# Reshaping a minibinder against an alpha/beta hydrolase

The target is an alpha/beta hydrolase from Xanthocytophaga.

Target sequence: MKTKTLLQAIVLFLIVTKLYSQDLTGQWNGSLQIQGKPLRIVFHVTKINNEYKTTLDSPDQNAAGLLVTTTSFHYPNVKFEITDLGMVYEGSMSSEGITGKWLQSGTAFFLSLVKNTDILQKAIK

Starting binder: YIFDVAIDILEEKKDNASDGEKEEVKELVQETIGNAERFYRRYGDEELYREVVSILDEIEEELSQ

Structure prediction before any mutation:
Amino acid sequence: MKTKTLLQAIVLFLIVTKLYSQDLTGQWNGSLQIQGKPLRIVFHVTKINNEYKTTLDSPDQNAAGLLVTTTSFHYPNVKFEITDLGMVYEGSMSSEGITGKWLQSGTAFFLSLVKNTDILQKAIK
Amino acid sequence: YIFDVAIDILEEKKDNASDGEKEEVKELVQETIGNAERFYRRYGDEELYREVVSILDEIEEELSQ
């Protein structure tokens, strides 16, 4: 019984630490549907001195490295704000990614983000 | 351009706004011009700024007709 109970405790601990280690850092990919055309959206999130630093790429609009003015993460709630564009993204994180809305100029578009392993493929090149 | 999403939204609102909604759309256009000014101050892309503002001014002009 002690060995089986210890294994159960280890599994529960690993599950809890996995939940606590869910983190916003990484590359988040999504696609906006604007007038029937997809626009790729990429958020790059890093953490420096316990603060998030995020940039936006929108390759279909020839934009890269744009500053995300505000990055807020209080699981499951995610917020990216880009004041230079008048844009706010608000979403909810889960094990599948982030589901949410891109809000700009008085309109909201659904936007889901997936943490993508394509960064690893690109780096291996 | 990175402002294409905002421009597309505002053109659709311009085309669909009732007379009572036009003032709200004009306010959104002015807000977007302010965003373009902030974008220009941060990134320095004068050509983008001039083009975006030119388009936004045309949208506002059509709302005033």

Every structure and outcome here is a computational prediction, with nothing measured in the lab.

## Around the target's Leu66 and Leu85

Q: The binder's Phe39, on helix 2, rests against target Leu66, Asp84 and Leu85. Will Phe39His let the binder engage more strongly?

A: No, far less strongly, by prediction. Histidine keeps only the Asp84 contact. Its smaller, more polar ring probably covers the leucines poorly.

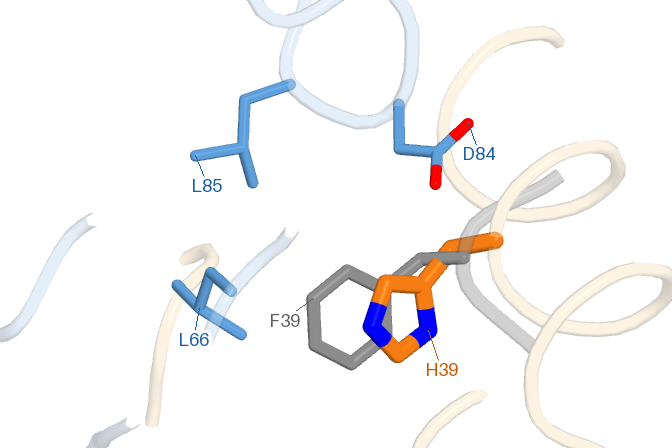
Phe39His beside target Leu66, Asp84 and Leu85, with the old side chain gray, the new one orange and target residues blue. The close-ups each come from a single predicted structure, whose polar contacts are dashed; only those that persist from model to model count as bonds in the text.

Q: Would you expect Phe39Tyr, at the same spot, to help?

A: No, predicted engagement seems unaffected. Tyrosine keeps phenylalanine's contacts, suggesting that a large aromatic face is what matters. The starting design remains the parent, the best so far on which each candidate is built.

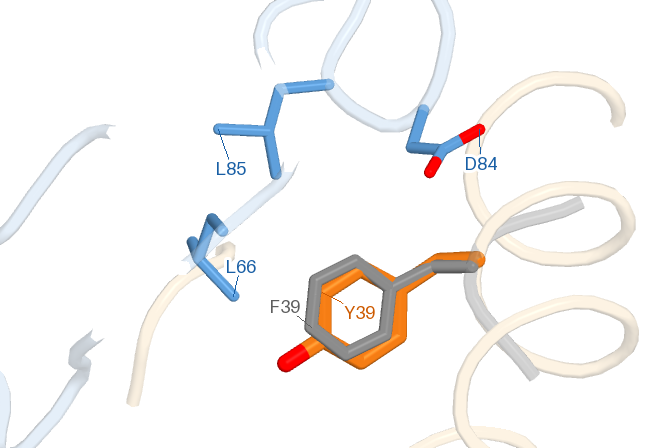
Phe39Tyr beside target Leu66, Asp84 and Leu85.

Q: Binder Asp8, on helix 1, touches target Gln35; Asn35, on helix 2, touches target Leu85; and loop residue Gly44 has no lasting contact. Together, Asp8Ser, Asn35Asp and Gly44Pro would impair recognition. True?

A: True, predicted recognition suffers badly. Ser8 makes a backbone hydrogen bond to target Gln35, Asp35 stays against Leu85, and Pro44 finds no partner. Binder Arg42 loses target Leu67. No single substitution can be blamed.

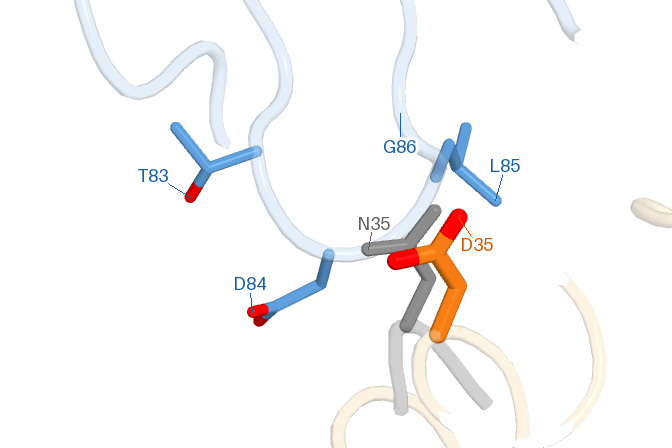
Asn35Asp with target Thr83, Asp84, Leu85 and Gly86.

Q: Ile2, in the binder's opening loop, nestles against target Ala63, Leu66 and Leu85. Does binding get worse or better with Ile2Thr?

A: Much worse, the prediction says, and the binder cannot be placed reliably. Small, polar threonine probably leaves this hydrophobic patch underfilled.

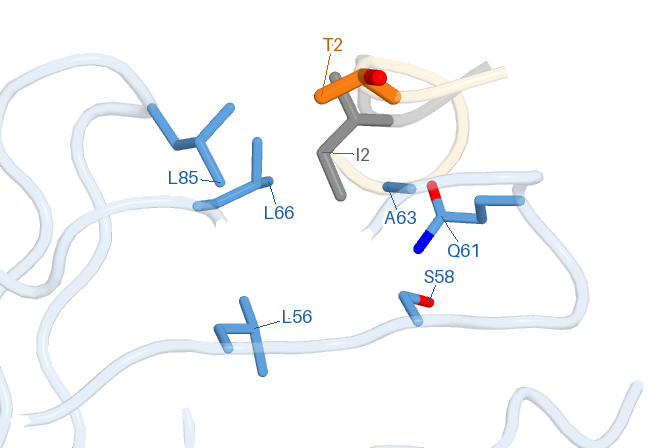
Ile2Thr among target Leu56, Ser58, Gln61, Ala63, Leu66 and Leu85.

## The binder's N-terminus and helix 1

Q: Binder Tyr1 and nearby Asp4 only graze target Gln61, while Glu46, on helix 3, makes no stable contact. Were the binder to carry Tyr1Ser, Asp4Tyr and Glu46Tyr, how would it fare?

A: Likely better than the parent, as modelled, and all three carry forward. Tyr4 lies against target Ile34 and Leu39, Ser1 still grazes Gln61, and Tyr46 remains unengaged. Binder Asp8 also reaches target Ile34, and Glu12 hydrogen-bonds to target Gln35. An aromatic ring covering hydrophobic residues is a plausible explanation, though Tyr4 is not tested alone.

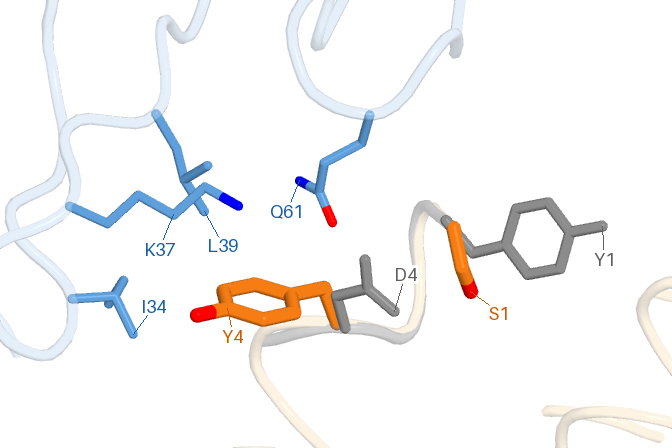
Asp4Tyr and Tyr1Ser with target Ile34, Lys37, Leu39 and Gln61.

Q: Binder Ile2 now touches target Gln61, Ala63, Leu66 and Leu85. Up, down or flat: where does Ile2Met send binding?

A: Sharply down, as computed. Methionine keeps target Leu85 but trades the others for Ser58 and Trp102, while binder Tyr4 loses Ile34 and Leu39. The longer, unbranched chain seems to shift the binder, and new contacts at target Gly106 and Thr107 do not compensate.

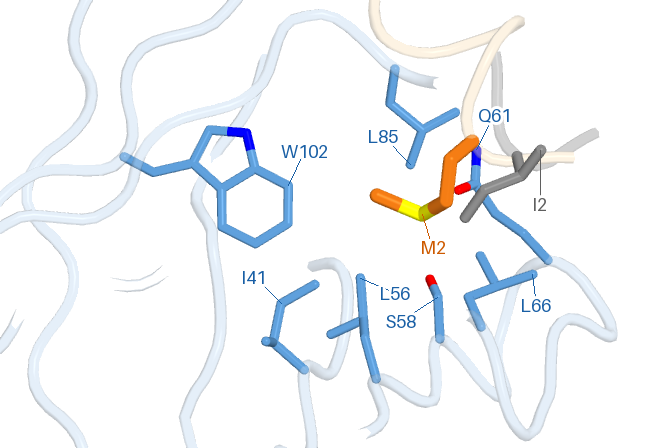
Ile2Met among target Ile41, Leu56, Ser58, Gln61, Leu66, Leu85 and Trp102.

Q: Glu12, on binder helix 1, hydrogen-bonds to target Gln35. Will Glu12Leu strengthen engagement?

A: No, predicted engagement is far weaker, with no dependable binding position. Leucine's side chain cannot hydrogen-bond, and it may be too greasy for this polar spot.

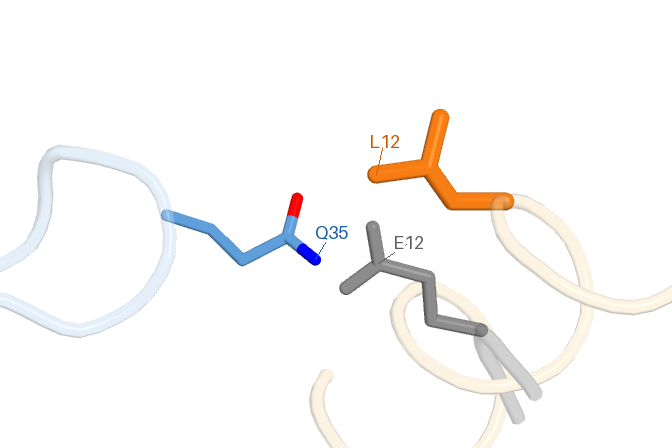
Glu12Leu overlaid on the parent's pose, near target Gln35.

## Helix 2 and its surroundings

Q: Thr32, on binder helix 2, just brushes target Ser105. Would you expect Thr32Asp to help?

A: Yes, it is predicted to help, and this candidate becomes the parent. Asp32 hydrogen-bonds to Ser105, and binder Lys13 settles against target Gly106. A carboxylate is a good acceptor for a serine hydroxyl, which likely explains the gain.

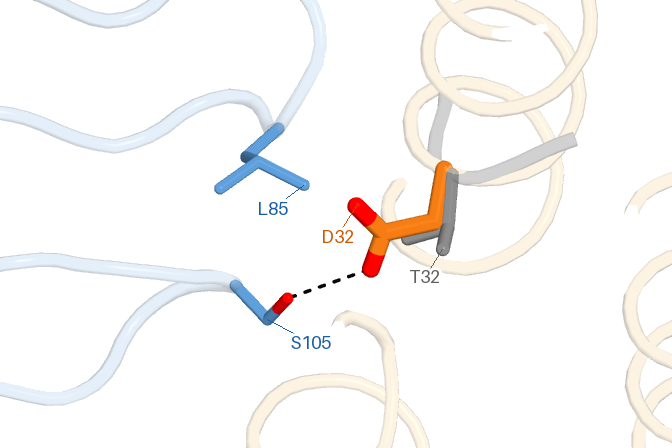
Thr32Asp with target Leu85 and Ser105.

Q: Gly44, in the loop after binder helix 2, has no regular target partner. Gly44Pro alone would impair recognition. True?

A: True, modelled recognition is severely impaired. Proline has no partner either, yet binder Tyr4 loses target Ile34 and Leu39, and Val5 loses Gln104, despite added contacts at target Gln35 and Thr107. Proline may forbid a turn that glycine allows, which could also have hurt the earlier candidate containing it.

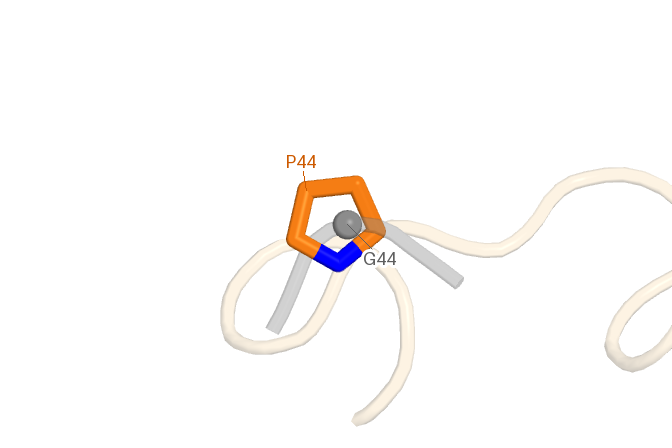
Gly44Pro, with no target residue near enough to draw.

Q: Binder Lys13, on helix 1, touches target Gly106; Leu28, on helix 2, meets target Ser105 and Gly106; and Phe39 covers target Leu66, Asp84 and Leu85. Is binding worse or better with Lys13His, Leu28Val and Phe39Tyr?

A: It is expected to be much worse, with no convincing docked arrangement. Phe39Tyr alone is neutral in the starting design, so suspicion falls on the shorter side chains at 13 and 28, though neither is isolated.

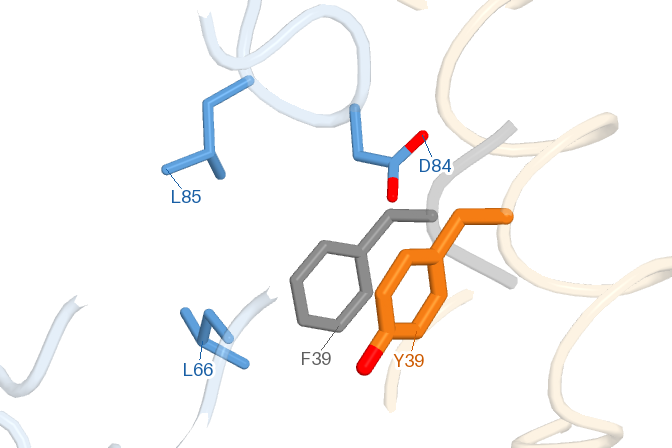
Phe39Tyr overlaid on the parent's pose, with target Leu66, Asp84 and Leu85.

Q: Gln30, on binder helix 2, makes no persistent target contact. How would a Gln30Arg candidate fare?

A: Likely far worse than the parent, and its predicted placement is uncertain. The contacts do not explain this result.

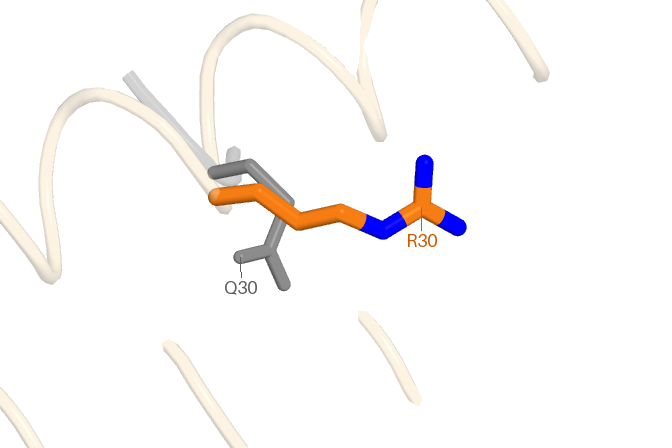
Gln30Arg overlaid on the parent's pose, with no target residue near enough to draw.

Q: Binder Asp32 hydrogen-bonds to target Ser105. Is binding up, down or flat with Asp32Gln?

A: Far down, by prediction, with no trustworthy pose. Threonine docks without that bond, so losing it is probably only part of the story. Glutamine may also be too long.

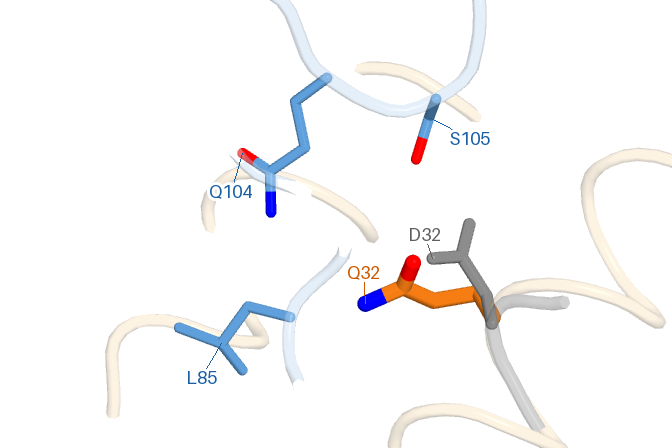
Asp32Gln with target Leu85, Gln104 and Ser105.

## Helix 1 between the target's Gln35 and Ser105

Q: Binder Ala6 lightly touches target Gln104 and Ser105. Will Ala6Glu let the binder engage more strongly?

A: No, much less strongly, as computed. Glu6 presses against Gln104 and hydrogen-bonds to it, and other bonds form to target Gln61 and Thr107. However, binder Tyr4 and Val5 lose target Ile34, and Asp8 loses its bond to Gln35. The added bulk probably pushes helix 1 out of place.

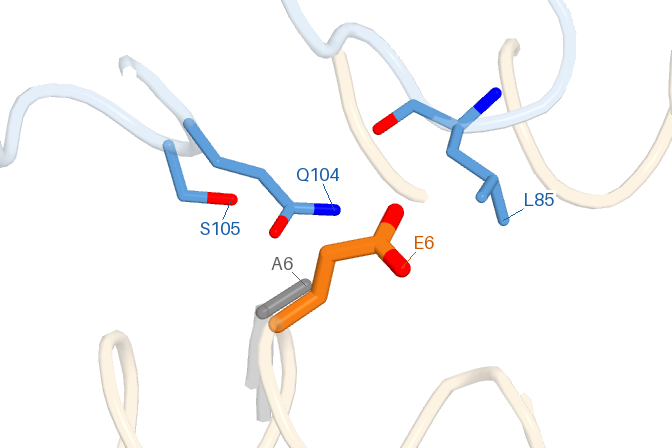
Ala6Glu with target Leu85, Gln104 and Ser105.

Q: Binder Glu12 still hydrogen-bonds to target Gln35. Would you expect Glu12Val to help?

A: No, it is predicted to hinder engagement greatly, leaving the binder's position unresolved. Like leucine, valine removes both charge and hydrogen bonding, again suggesting that hydrophobic residues suit this position poorly.

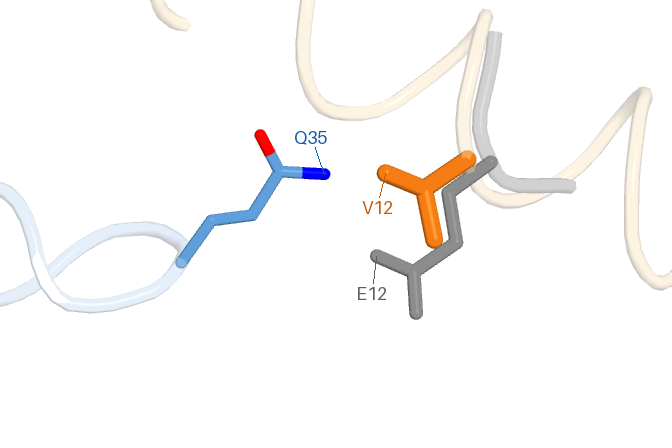
Glu12Val near target Gln35.

Q: Binder Ile9 leans on target Gln104, Ser105, Thr107 and Phe109. Ile9Thr would impair recognition. True?

A: Not true; predicted recognition improves, and Thr9 joins the parent. It touches only Ser105, but binder Val5 now reaches target Phe109, and Lys13 hydrogen-bonds to Thr107. A smaller, more polar side chain may let the helix settle against this largely polar stretch.

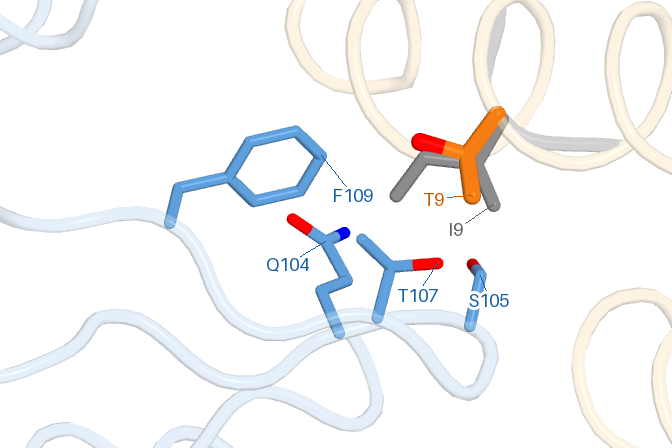
Ile9Thr with target Gln104, Ser105, Thr107 and Phe109.

Q: Binder Leu10 sits against target Ser105. Does binding get worse or better with Leu10Asn?

A: Far worse, according to the prediction, which finds no reliable placement. Asparagine gives up hydrophobic bulk and is a poorer helix former, so both the contact and the fold may suffer.

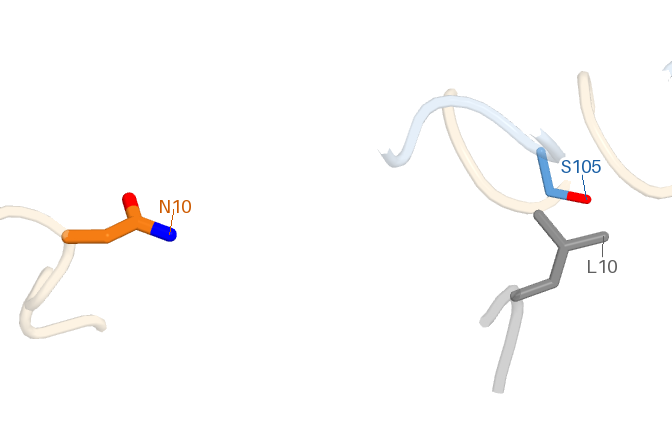
Leu10Asn overlaid on the parent's pose, near target Ser105.

## The whole interface

The best design carries Tyr1Ser, Asp4Tyr, Ile9Thr, Thr32Asp and Glu46Tyr, and is predicted to engage far better than the start.

Final binder: SIFYVAIDTLEEKKDNASDGEKEEVKELVQEDIGNAERFYRRYGDYELYREVVSILDEIEEELSQ

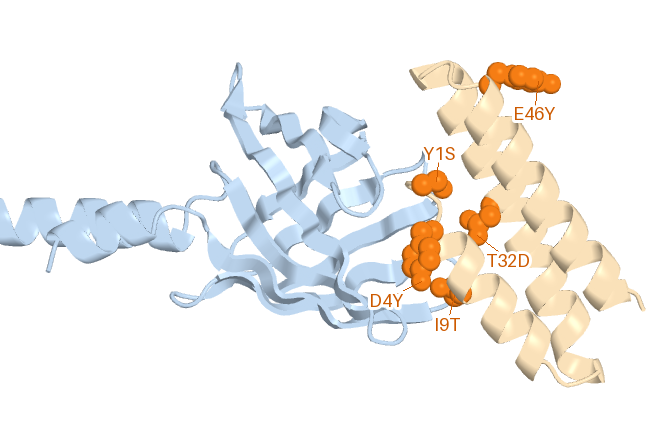
The final complex, with the target pale blue, the binder pale orange and the changed side chains as orange spheres.

The predictions favor hydrophobic cover for target Leu66 and Leu85, using branched isoleucine at binder position 2 and phenylalanine or tyrosine at 39. Binder Phe3 and Tyr43 add to that cover, while Arg42 forms a salt bridge with target Asp84. Tyrosine at 4 appears to suit target Ile34 and Leu39.

Around target Ser105, they favor short polar side chains, the binder's Thr9 and Asp32, alongside its Leu10, Lys13 and Leu28. Near target Gln35, they favor keeping binder Asp8 and Glu12, although Glu12 is not among the final contacts.

They argue against threonine or methionine at binder position 2, histidine at 39, asparagine at 10, longer side chains at 6 or 32, and hydrophobic ones at 12. Even away from the interface, arginine at 30 and proline at 44 are predicted to be costly.